Engineer: The target is a DUF1659 domain-containing protein from Bacillota: MAVIATPVEATLQIVVQTGTGDNGRPITRTRSFRNLKTSAPDADVMEVAKALAGLQNYPVDSFRKVVEIELTEQ

The starting antibody Fv, numbered sequentially along its heavy (HC) and light (LC) chains, is: VH: QITLKESGPTLVKPTQTLTLTCTVSGFLVKNHYIHWIRQPPGKALEWLGVITPKGETHYNAAFMSRLTITKDNSKNQVVLTMNNMDPVDTATYYCARVDQPIDALIYWGQGTLVTVSS VL: DIQMTQSPSSLSASVGDRVTITCKASQDTFGFLAWYQQKPGKAPKLLIYDASNRATGVPDRFSGSGYGTDFTFTISSLQPEDIATYFCQQDLTPTLTFGQGTKLEIK

Co-folded model of the target and the binder:
Amino acid sequence: MAVIATPVEATLQIVVQTGTGDNGRPITRTRSFRNLKTSAPDADVMEVAKALAGLQNYPVDSFRKVVEIELTEQ
Amino acid sequence: QITLKESGPTLVKPTQTLTLTCTVSGFLVKNHYIHWIRQPPGKALEWLGVITPKGETHYNAAFMSRLTITKDNSKNQVVLTMNNMDPVDTATYYCARVDQPIDALIYWGQGTLVTVSS
Amino acid sequence: DIQMTQSPSSLSASVGDRVTITCKASQDTFGFLAWYQQKPGKAPKLLIYDASNRATGVPDRFSGSGYGTDFTFTISSLQPEDIATYFCQQDLTPTLTFGQGTKLEIK
């Protein structure tokens, strides 16, 4: 029995800093951009992420790609 | 408790300058984005501008020629100045912290109605 | 700037009715759209953020959907306390923009 892993959904996340807490740590907000093609190369995803980050004034903390994988038996 | 409160004159004559102060409690204005938004009676909300933690400002293009937002971190206050008031500027003026997802909450002041008339 | 256009501008419905309000953006918002309820003389109250997420404490009868430019806000079963003006707001860009509002009245 072979197990097949199929990417079924991908989301780009841009984590931005929206303020600073009383403890001096950044307050962050995760901005999720759904409907990312699961086959898109990471370099292309990063290029899109940088363009999207340029639409807003919050400093970027990090970029993330979240991929949902479906497991099936053959 | 996090609060914002707008204060200043409620009646202004045409051509005069409006100055409103947003006094906040429960957080430091030096750490957050503070917005000014107004609502003419019976009409849509209009975003006026924002001041960032670093003190940079961004204004609605429709108002930028007569609009200034400043802050005083030591007094924990943000100040809106709007020149050359006209009766069409009659509105409720709000300050707000609009910088977080829901469990970090969006906070609005109660608003202050400013009437511009002779 | 991203322009927000709501429909309808006013609406009259009976208790128990399903109410639907739409909001169109002039540019893709990528789902960064909020819905607010505002009662006369009060500051706006956030109901829905990121198009479909209910704010804490908001009743299940309020929901939102959409992505991109076309968004829908629904009250599944209208209650007497839901008399208010409802409006959308985009926050993709730092120049926040609001819909013109939908005034909801109960017959």

Analyst: All structures and binding changes here are a computational model's predictions, not experimental observations.

Engineer: The first mutant is LC P94K, in CDR-L3. What does it do?

Analyst: LC Pro94 rests against target Gln56 and Asn57. The mutation is predicted to be beneficial, and this mutant becomes the parent. The lysine keeps both contacts and adds packing and a backbone-to-backbone hydrogen bond with target Leu55. Nearby, LC Leu92 gains contact with target Phe33 and Leu55, while LC Asp91 loses its salt bridge to target Arg31. Proline has no backbone NH to donate, so the gain may owe more to the backbone than to the charge.

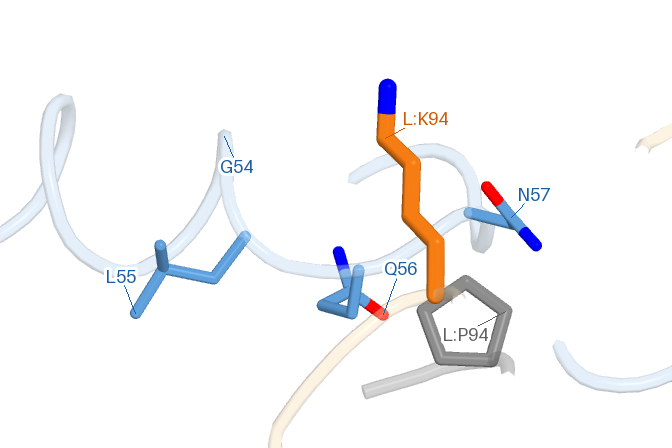
LC P94K is shown near target Leu55, Gln56 and Asn57, with the old side chain gray, the new one orange and target residues blue. These views use one predicted model apiece and draw its polar contacts as dashes; the text goes by what most predictions agree on, which may be fewer bonds.

Engineer: What about HC Q100G, in CDR-H3?

Analyst: HC Gln100 has no stable target contact in this parent. The mutant ranks higher and is carried forward. The glycine backbone hydrogen-bonds to target Thr18, although LC Asp91 loses its salt bridge to target Arg29. Removing the side chain probably lets the loop settle against the target strand.

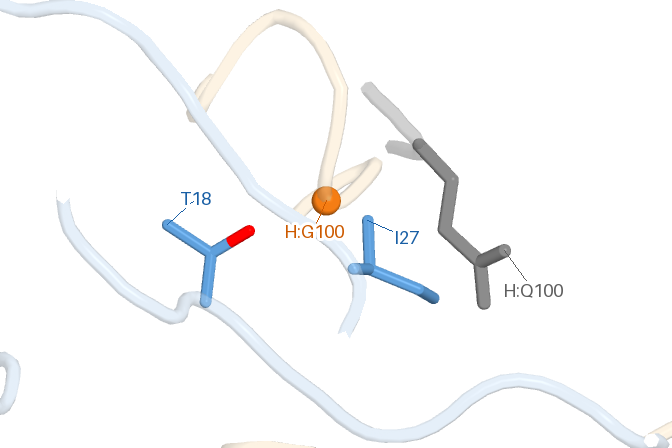
HC Q100G is shown with target Thr18 and Ile27.

Engineer: And HC D103I, in the same loop?

Analyst: HC Asp103 lies against target Thr18, Arg29 and Tyr58, with a salt bridge to Arg31 and a hydrogen bond to Tyr58. Isoleucine is predicted to stabilize the complex and is kept. It gives up those polar bonds but packs against all four residues. The HC Pro101 backbone gains a hydrogen bond to target Arg29, while LC Leu92 loses one to target Arg31. Arginine has a hydrocarbon stem, and covering it may pay better than stripping water from a carboxylate.

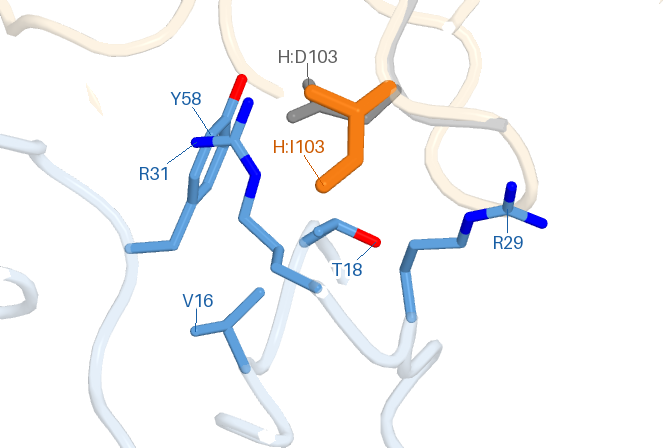
HC D103I is shown among target Thr18, Arg29, Arg31 and Tyr58.

Engineer: How does HC Y33R, in CDR-H1, fare?

Analyst: HC Tyr33 sits against target Thr18 and Tyr58. The mutant is a poorer predicted binder, so the tyrosine stays. Arginine hydrogen-bonds to target Asn57, including its backbone, and still touches Tyr58, but loses Thr18. The new bonds apparently do not make up for the ring's packing.

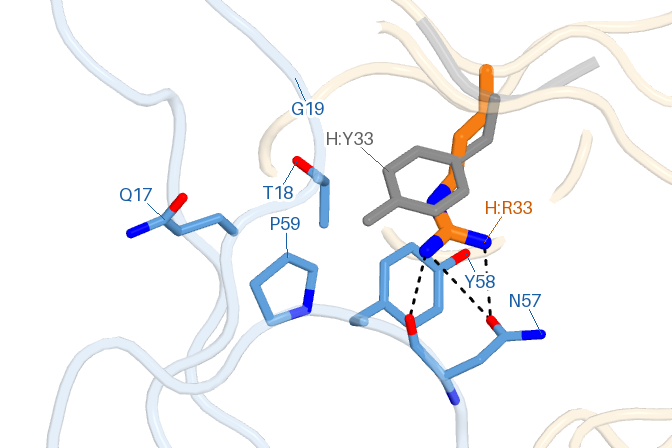
HC Y33R is shown with target Thr18, Asn57 and Tyr58.

Engineer: What happens with HC G100Q in the current parent?

Analyst: HC Gly100 meets target Thr18 through a backbone hydrogen bond. Restoring glutamine is predicted to be strongly deleterious. The bond survives and the side chain touches target Thr18, Gly19 and Ile27, but HC Pro101 loses its contact with Ile27. The extra bulk seems to displace its neighbor.

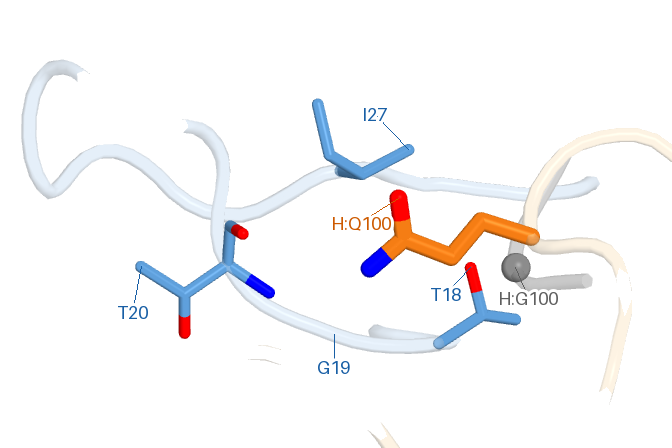
HC G100Q is shown beside target Thr18, Gly19 and Ile27.

Engineer: What of HC M98 in place of valine, that is HC V98M, together with LC T29V, LC F30W and LC D91S?

Analyst: HC Val98, in CDR-H3, only grazes target Tyr58. In CDR-L1, LC Thr29 has no lasting contact, and LC Phe30 lies on target Phe33 and Leu52. LC Asp91 makes a backbone hydrogen bond to target Arg31. The combination ranks higher and becomes the parent.

HC Met98 now packs against target Thr18 and Tyr58. LC Trp30 and LC Ser91 keep their predecessors' contacts, and LC Val29 still has none. HC Tyr33 gains a hydrogen bond to the target Asn57 backbone, while LC Lys94 loses its packing against target Leu55. Fuller hydrophobic coverage is a plausible reason, but no single mutation can take the credit.

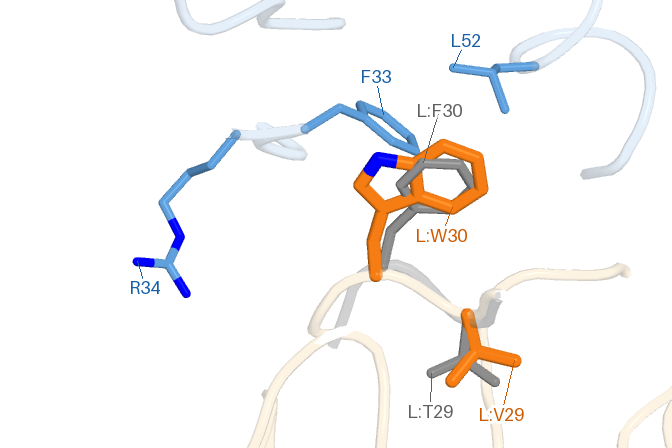
LC F30W and LC T29V are shown with target Phe33, Arg34 and Leu52.

Engineer: How does HC G100L compare?

Analyst: HC Gly100 still offers just its backbone bond to target Thr18. Leucine is predicted to destabilize the complex greatly, so glycine remains. It retains the bond and reaches target Gly19 and Ile27, but HC Pro101 again comes off Ile27. Polar and nonpolar side chains cause the same loss, which suggests a lack of room.

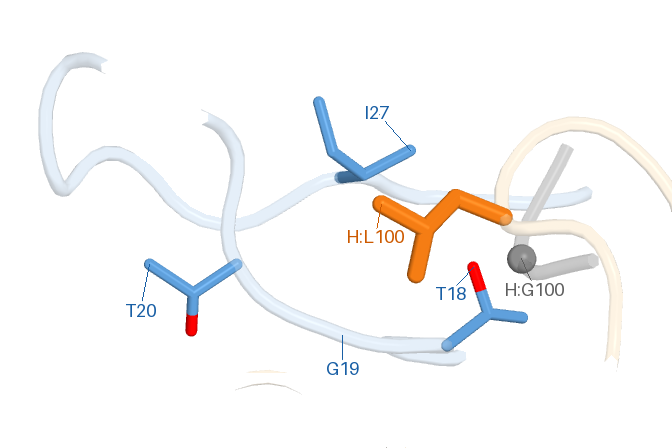
HC G100L is shown beside target Thr18, Gly19 and Ile27.

Engineer: And HC M98D?

Analyst: HC Met98 covers target Thr18 and Tyr58. This mutant ranks far lower and is set aside. Aspartate hydrogen-bonds to Tyr58 but supplies none of the packing. One bond probably cannot repay the cost of putting a short, charged group in a sheltered spot.

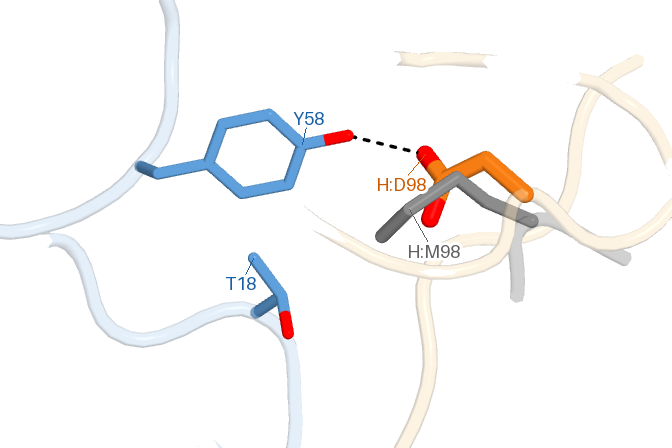
HC M98D is shown with target Thr18 and Tyr58.

Engineer: The next mutant combines HC I102E, HC I103F, LC F32G and LC Y49A. What is predicted?

Analyst: HC Ile102 and the framework residue LC Tyr49 only brush target Arg29. HC Ile103 contacts target Thr18, Arg29, Arg31 and Tyr58, and LC Phe32 lies against target Arg31 and Phe33. The mutant is a much poorer predicted binder, and the parent stands.

HC Phe103 additionally reaches target Val16 and Thr30, but the other three new residues make no stable contact. HC Gly100 and HC Pro101 lose their backbone bonds, and the proline leaves target Ile27. HC Asp99 gains a salt bridge to target Arg29, and LC Trp30 reaches target Leu36. A shifted CDR-H3 and the missing LC Phe32 ring could each outweigh those gains.

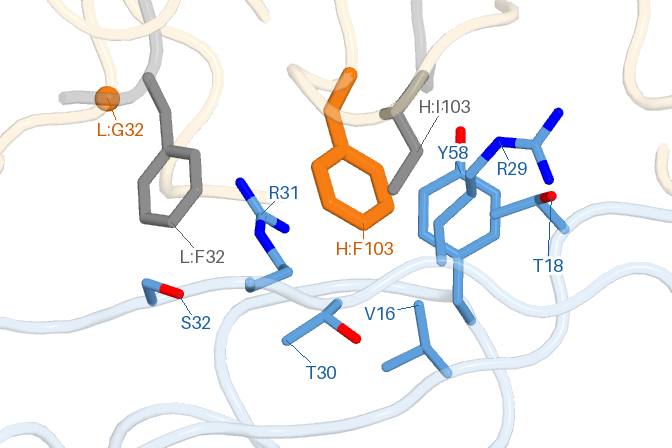
HC I103F and LC F32G are shown with target Val16, Thr18, Arg29, Arg31 and Tyr58.

Engineer: What does LC S91E do?

Analyst: LC Ser91 bonds to target Arg31 through its backbone. The mutation is predicted to be neutral, so serine stays. Glutamate keeps that bond and adds one to target Tyr58. LC Lys94 regains its packing against target Leu55, while HC Tyr33 loses its bond to target Asn57. These changes may roughly cancel.

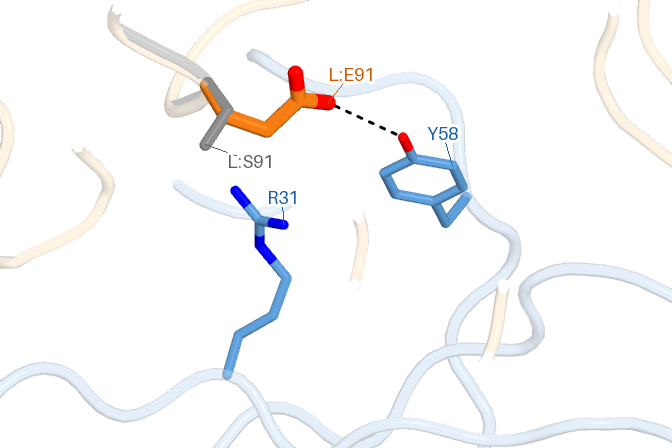
LC S91E is shown with target Arg31 and Tyr58.

Engineer: How about HC N31W, HC P101A, HC I102R and LC F32R together?

Analyst: HC Asn31, in CDR-H1, touches target Thr20, and their backbones hydrogen-bond. HC Pro101 rests on target Ile27 and bonds to Arg29, which HC Ile102 grazes. LC Phe32 covers target Arg31 and Phe33. The set is predicted to be strongly deleterious and is dropped. No reliable bound arrangement emerges, so contacts cannot explain it, though added arginines near the target's own might be repelled.

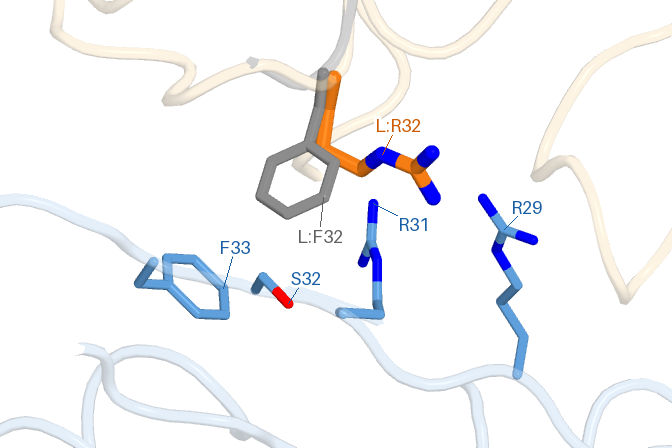
LC F32R is overlaid on the parent's pose, near target Arg29, Arg31 and Phe33.

Engineer: And HC P101D alone?

Analyst: HC Pro101 packs against target Ile27 and has a backbone bond to Arg29. The mutant ranks far below the parent. Aspartate preserves the bond but loses the packing, and LC Leu92 comes off target Leu55. Proline likely provides both a nonpolar surface and a restraint on the loop's shape.

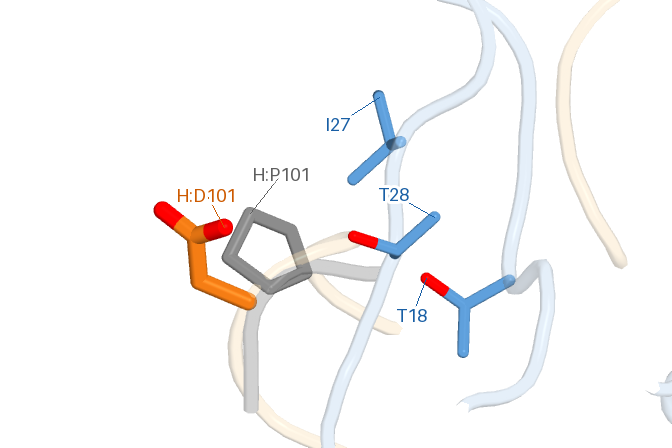
HC P101D is shown with target Thr18, Ile27 and Thr28.

Engineer: What about LC D50E, in CDR-L2?

Analyst: LC Asp50 forms a salt bridge with target Arg29. The mutant ranks about level with the parent, which is retained. Glutamate makes the same bridge, so this charge pair appears to tolerate an extra methylene.

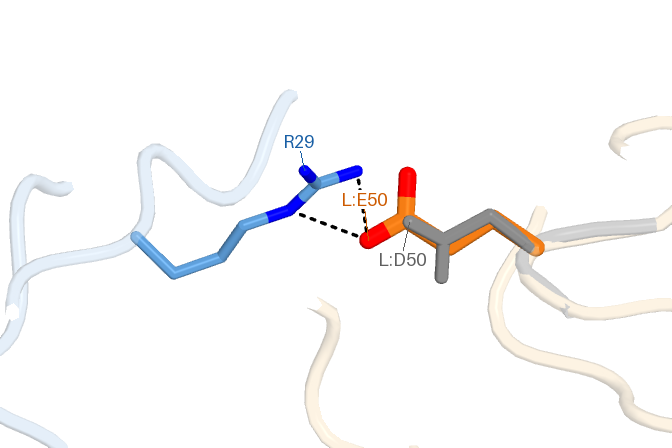
LC D50E is shown with target Arg29.

Engineer: What comes of HC H32G with LC F32S, LC Y49K and LC L92I?

Analyst: HC His32 lightly touches target Thr20 and Ile27, as LC Tyr49 does target Arg29. LC Phe32 covers target Arg31 and Phe33. LC Leu92 contacts target Phe33 and Leu55 and, in this parent, has a backbone bond to Arg31. Together the mutations are predicted to destabilize the complex severely, and none is kept.

HC Gly32 and LC Lys49 have no lasting contacts, and LC Ser32 replaces ring packing with a hydrogen bond to target Arg31. LC Ile92 loses the backbone bond and trades target Leu55 for Leu52. LC Lys94 picks up that Leu55 contact, while HC Tyr33 loses its bond to target Asn57. The lost aromatic ring may matter, but its effect is not isolated.

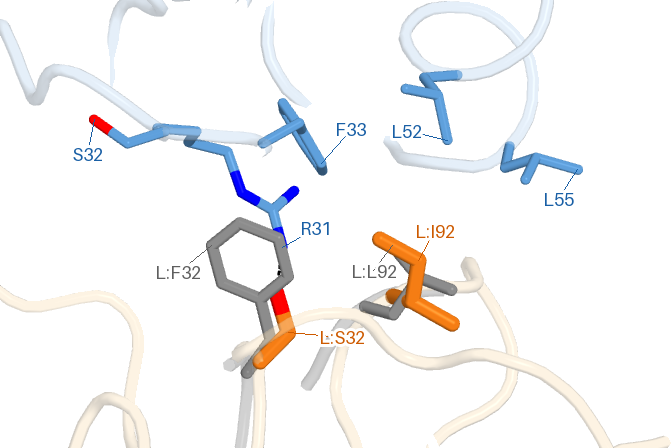
LC L92I and LC F32S are shown with target Arg31, Phe33, Leu52 and Leu55.

Engineer: How does HC Y33M fare?

Analyst: HC Tyr33 lies against target Thr18 and Tyr58 and bonds to the Asn57 backbone. Methionine gives a much poorer predicted binder. The model cannot place it on the target with confidence, so I can only infer that a flexible chain substitutes badly for the flat ring and its hydroxyl.

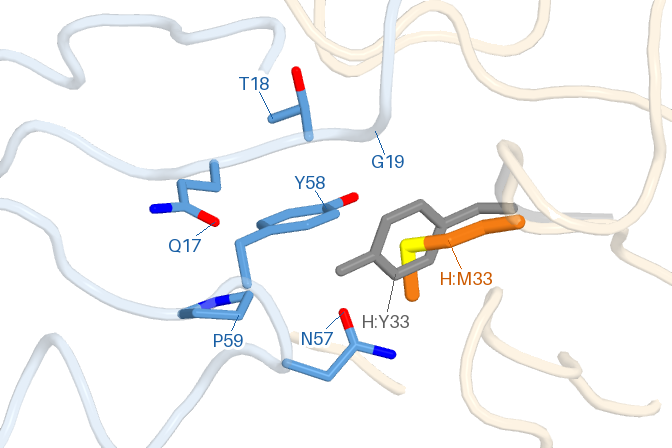
HC Y33M is overlaid on the parent's pose, near target Thr18, Asn57 and Tyr58.

Engineer: And the combination of HC N31Y, HC Y33I, HC G100A and HC P101G?

Analyst: In the parent, HC Asn31 meets target Thr20, and HC Tyr33 meets target Thr18, Asn57 and Tyr58. HC Gly100 bonds to target Thr18, and HC Pro101 engages target Ile27 and Arg29. The mutant ranks far lower and is discarded. Its placement is too uncertain to read contacts from. Three of these positions are sensitive to other single mutations, so several changes could contribute.

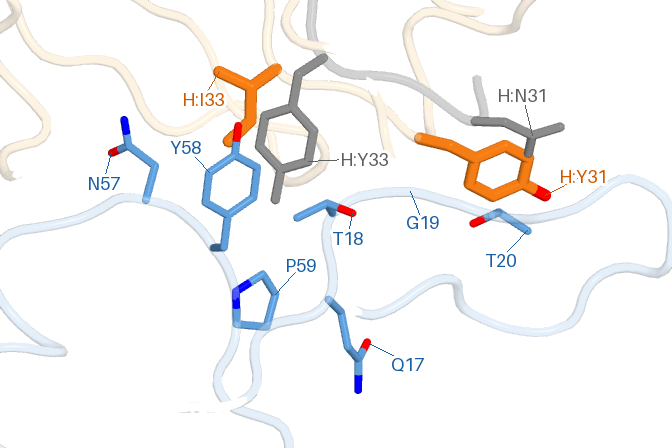
HC Y33I and HC N31Y are shown with target Thr18, Thr20, Asn57 and Tyr58.

Engineer: What does HC Y33V do?

Analyst: It removes the HC Tyr33 side chain that spans target Thr18, Asn57 and Tyr58. The mutation is predicted to be highly deleterious, leaving the parent unchanged. There is no dependable pose to inspect, but valine is presumably too short to cover the ring's footprint.

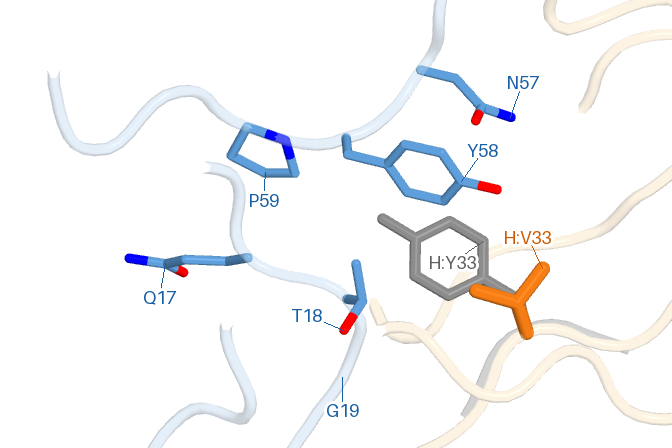
HC Y33V is overlaid on the parent's pose, beside target Thr18, Asn57 and Tyr58.

Engineer: Which design ranks highest overall?

Analyst: The one carrying HC V98M, Q100G and D103I with LC T29V, F30W, D91S and P94K. It is a far better predicted binder than the start, and its interface is modelled with confidence.

Its sequence is: VH: QITLKESGPTLVKPTQTLTLTCTVSGFLVKNHYIHWIRQPPGKALEWLGVITPKGETHYNAAFMSRLTITKDNSKNQVVLTMNNMDPVDTATYYCARMDGPIIALIYWGQGTLVTVSS VL: DIQMTQSPSSLSASVGDRVTITCKASQDVWGFLAWYQQKPGKAPKLLIYDASNRATGVPDRFSGSGYGTDFTFTISSLQPEDIATYFCQQSLTKTLTFGQGTKLEIK

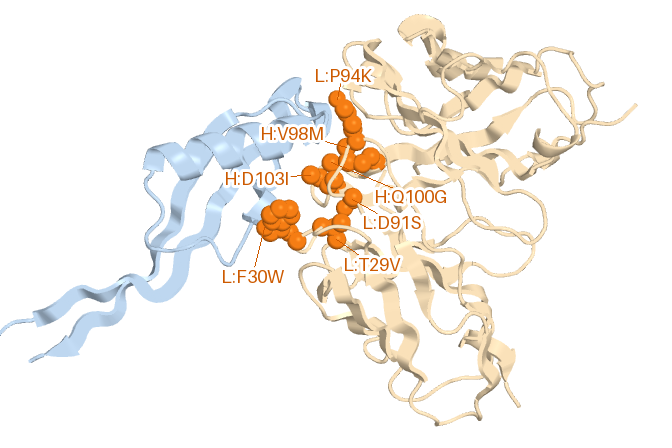
The whole final complex is shown with the target pale blue, the binder pale orange and the side chains that differ from the start as orange spheres.

Engineer: So what does this target want from a binder?

Analyst: The predictions favor nonpolar packing supported by backbone hydrogen bonds. Around target Thr18 and Tyr58, they favor tyrosine at HC 33, methionine at HC 98 and isoleucine at HC 103, which also covers target Arg29 and Arg31. Glycine at HC 100 and proline at HC 101 fit CDR-H3 against target Thr18, Ile27 and Arg29, while the HC Asn31 backbone pairs with target Thr20.

The best model covers the patch around target Phe33, Leu52 and Leu55 with aromatics at LC 30 and 32 and leucine at LC 92, although these vary only in combinations. Framework LC Tyr67, never varied, holds target Arg34. Either acidic residue at LC 50 pairs with target Arg29, LC 91 accepts serine or glutamate, and LC 94 seems to need a backbone able to bond with target Leu55.

The predictions disfavor bulk at HC 100, loss of the ring at HC 33, and aspartate at HC 98, 101 or 103. Despite the target's arginines, an added charge or hydrogen bond is not expected to help when it costs close packing.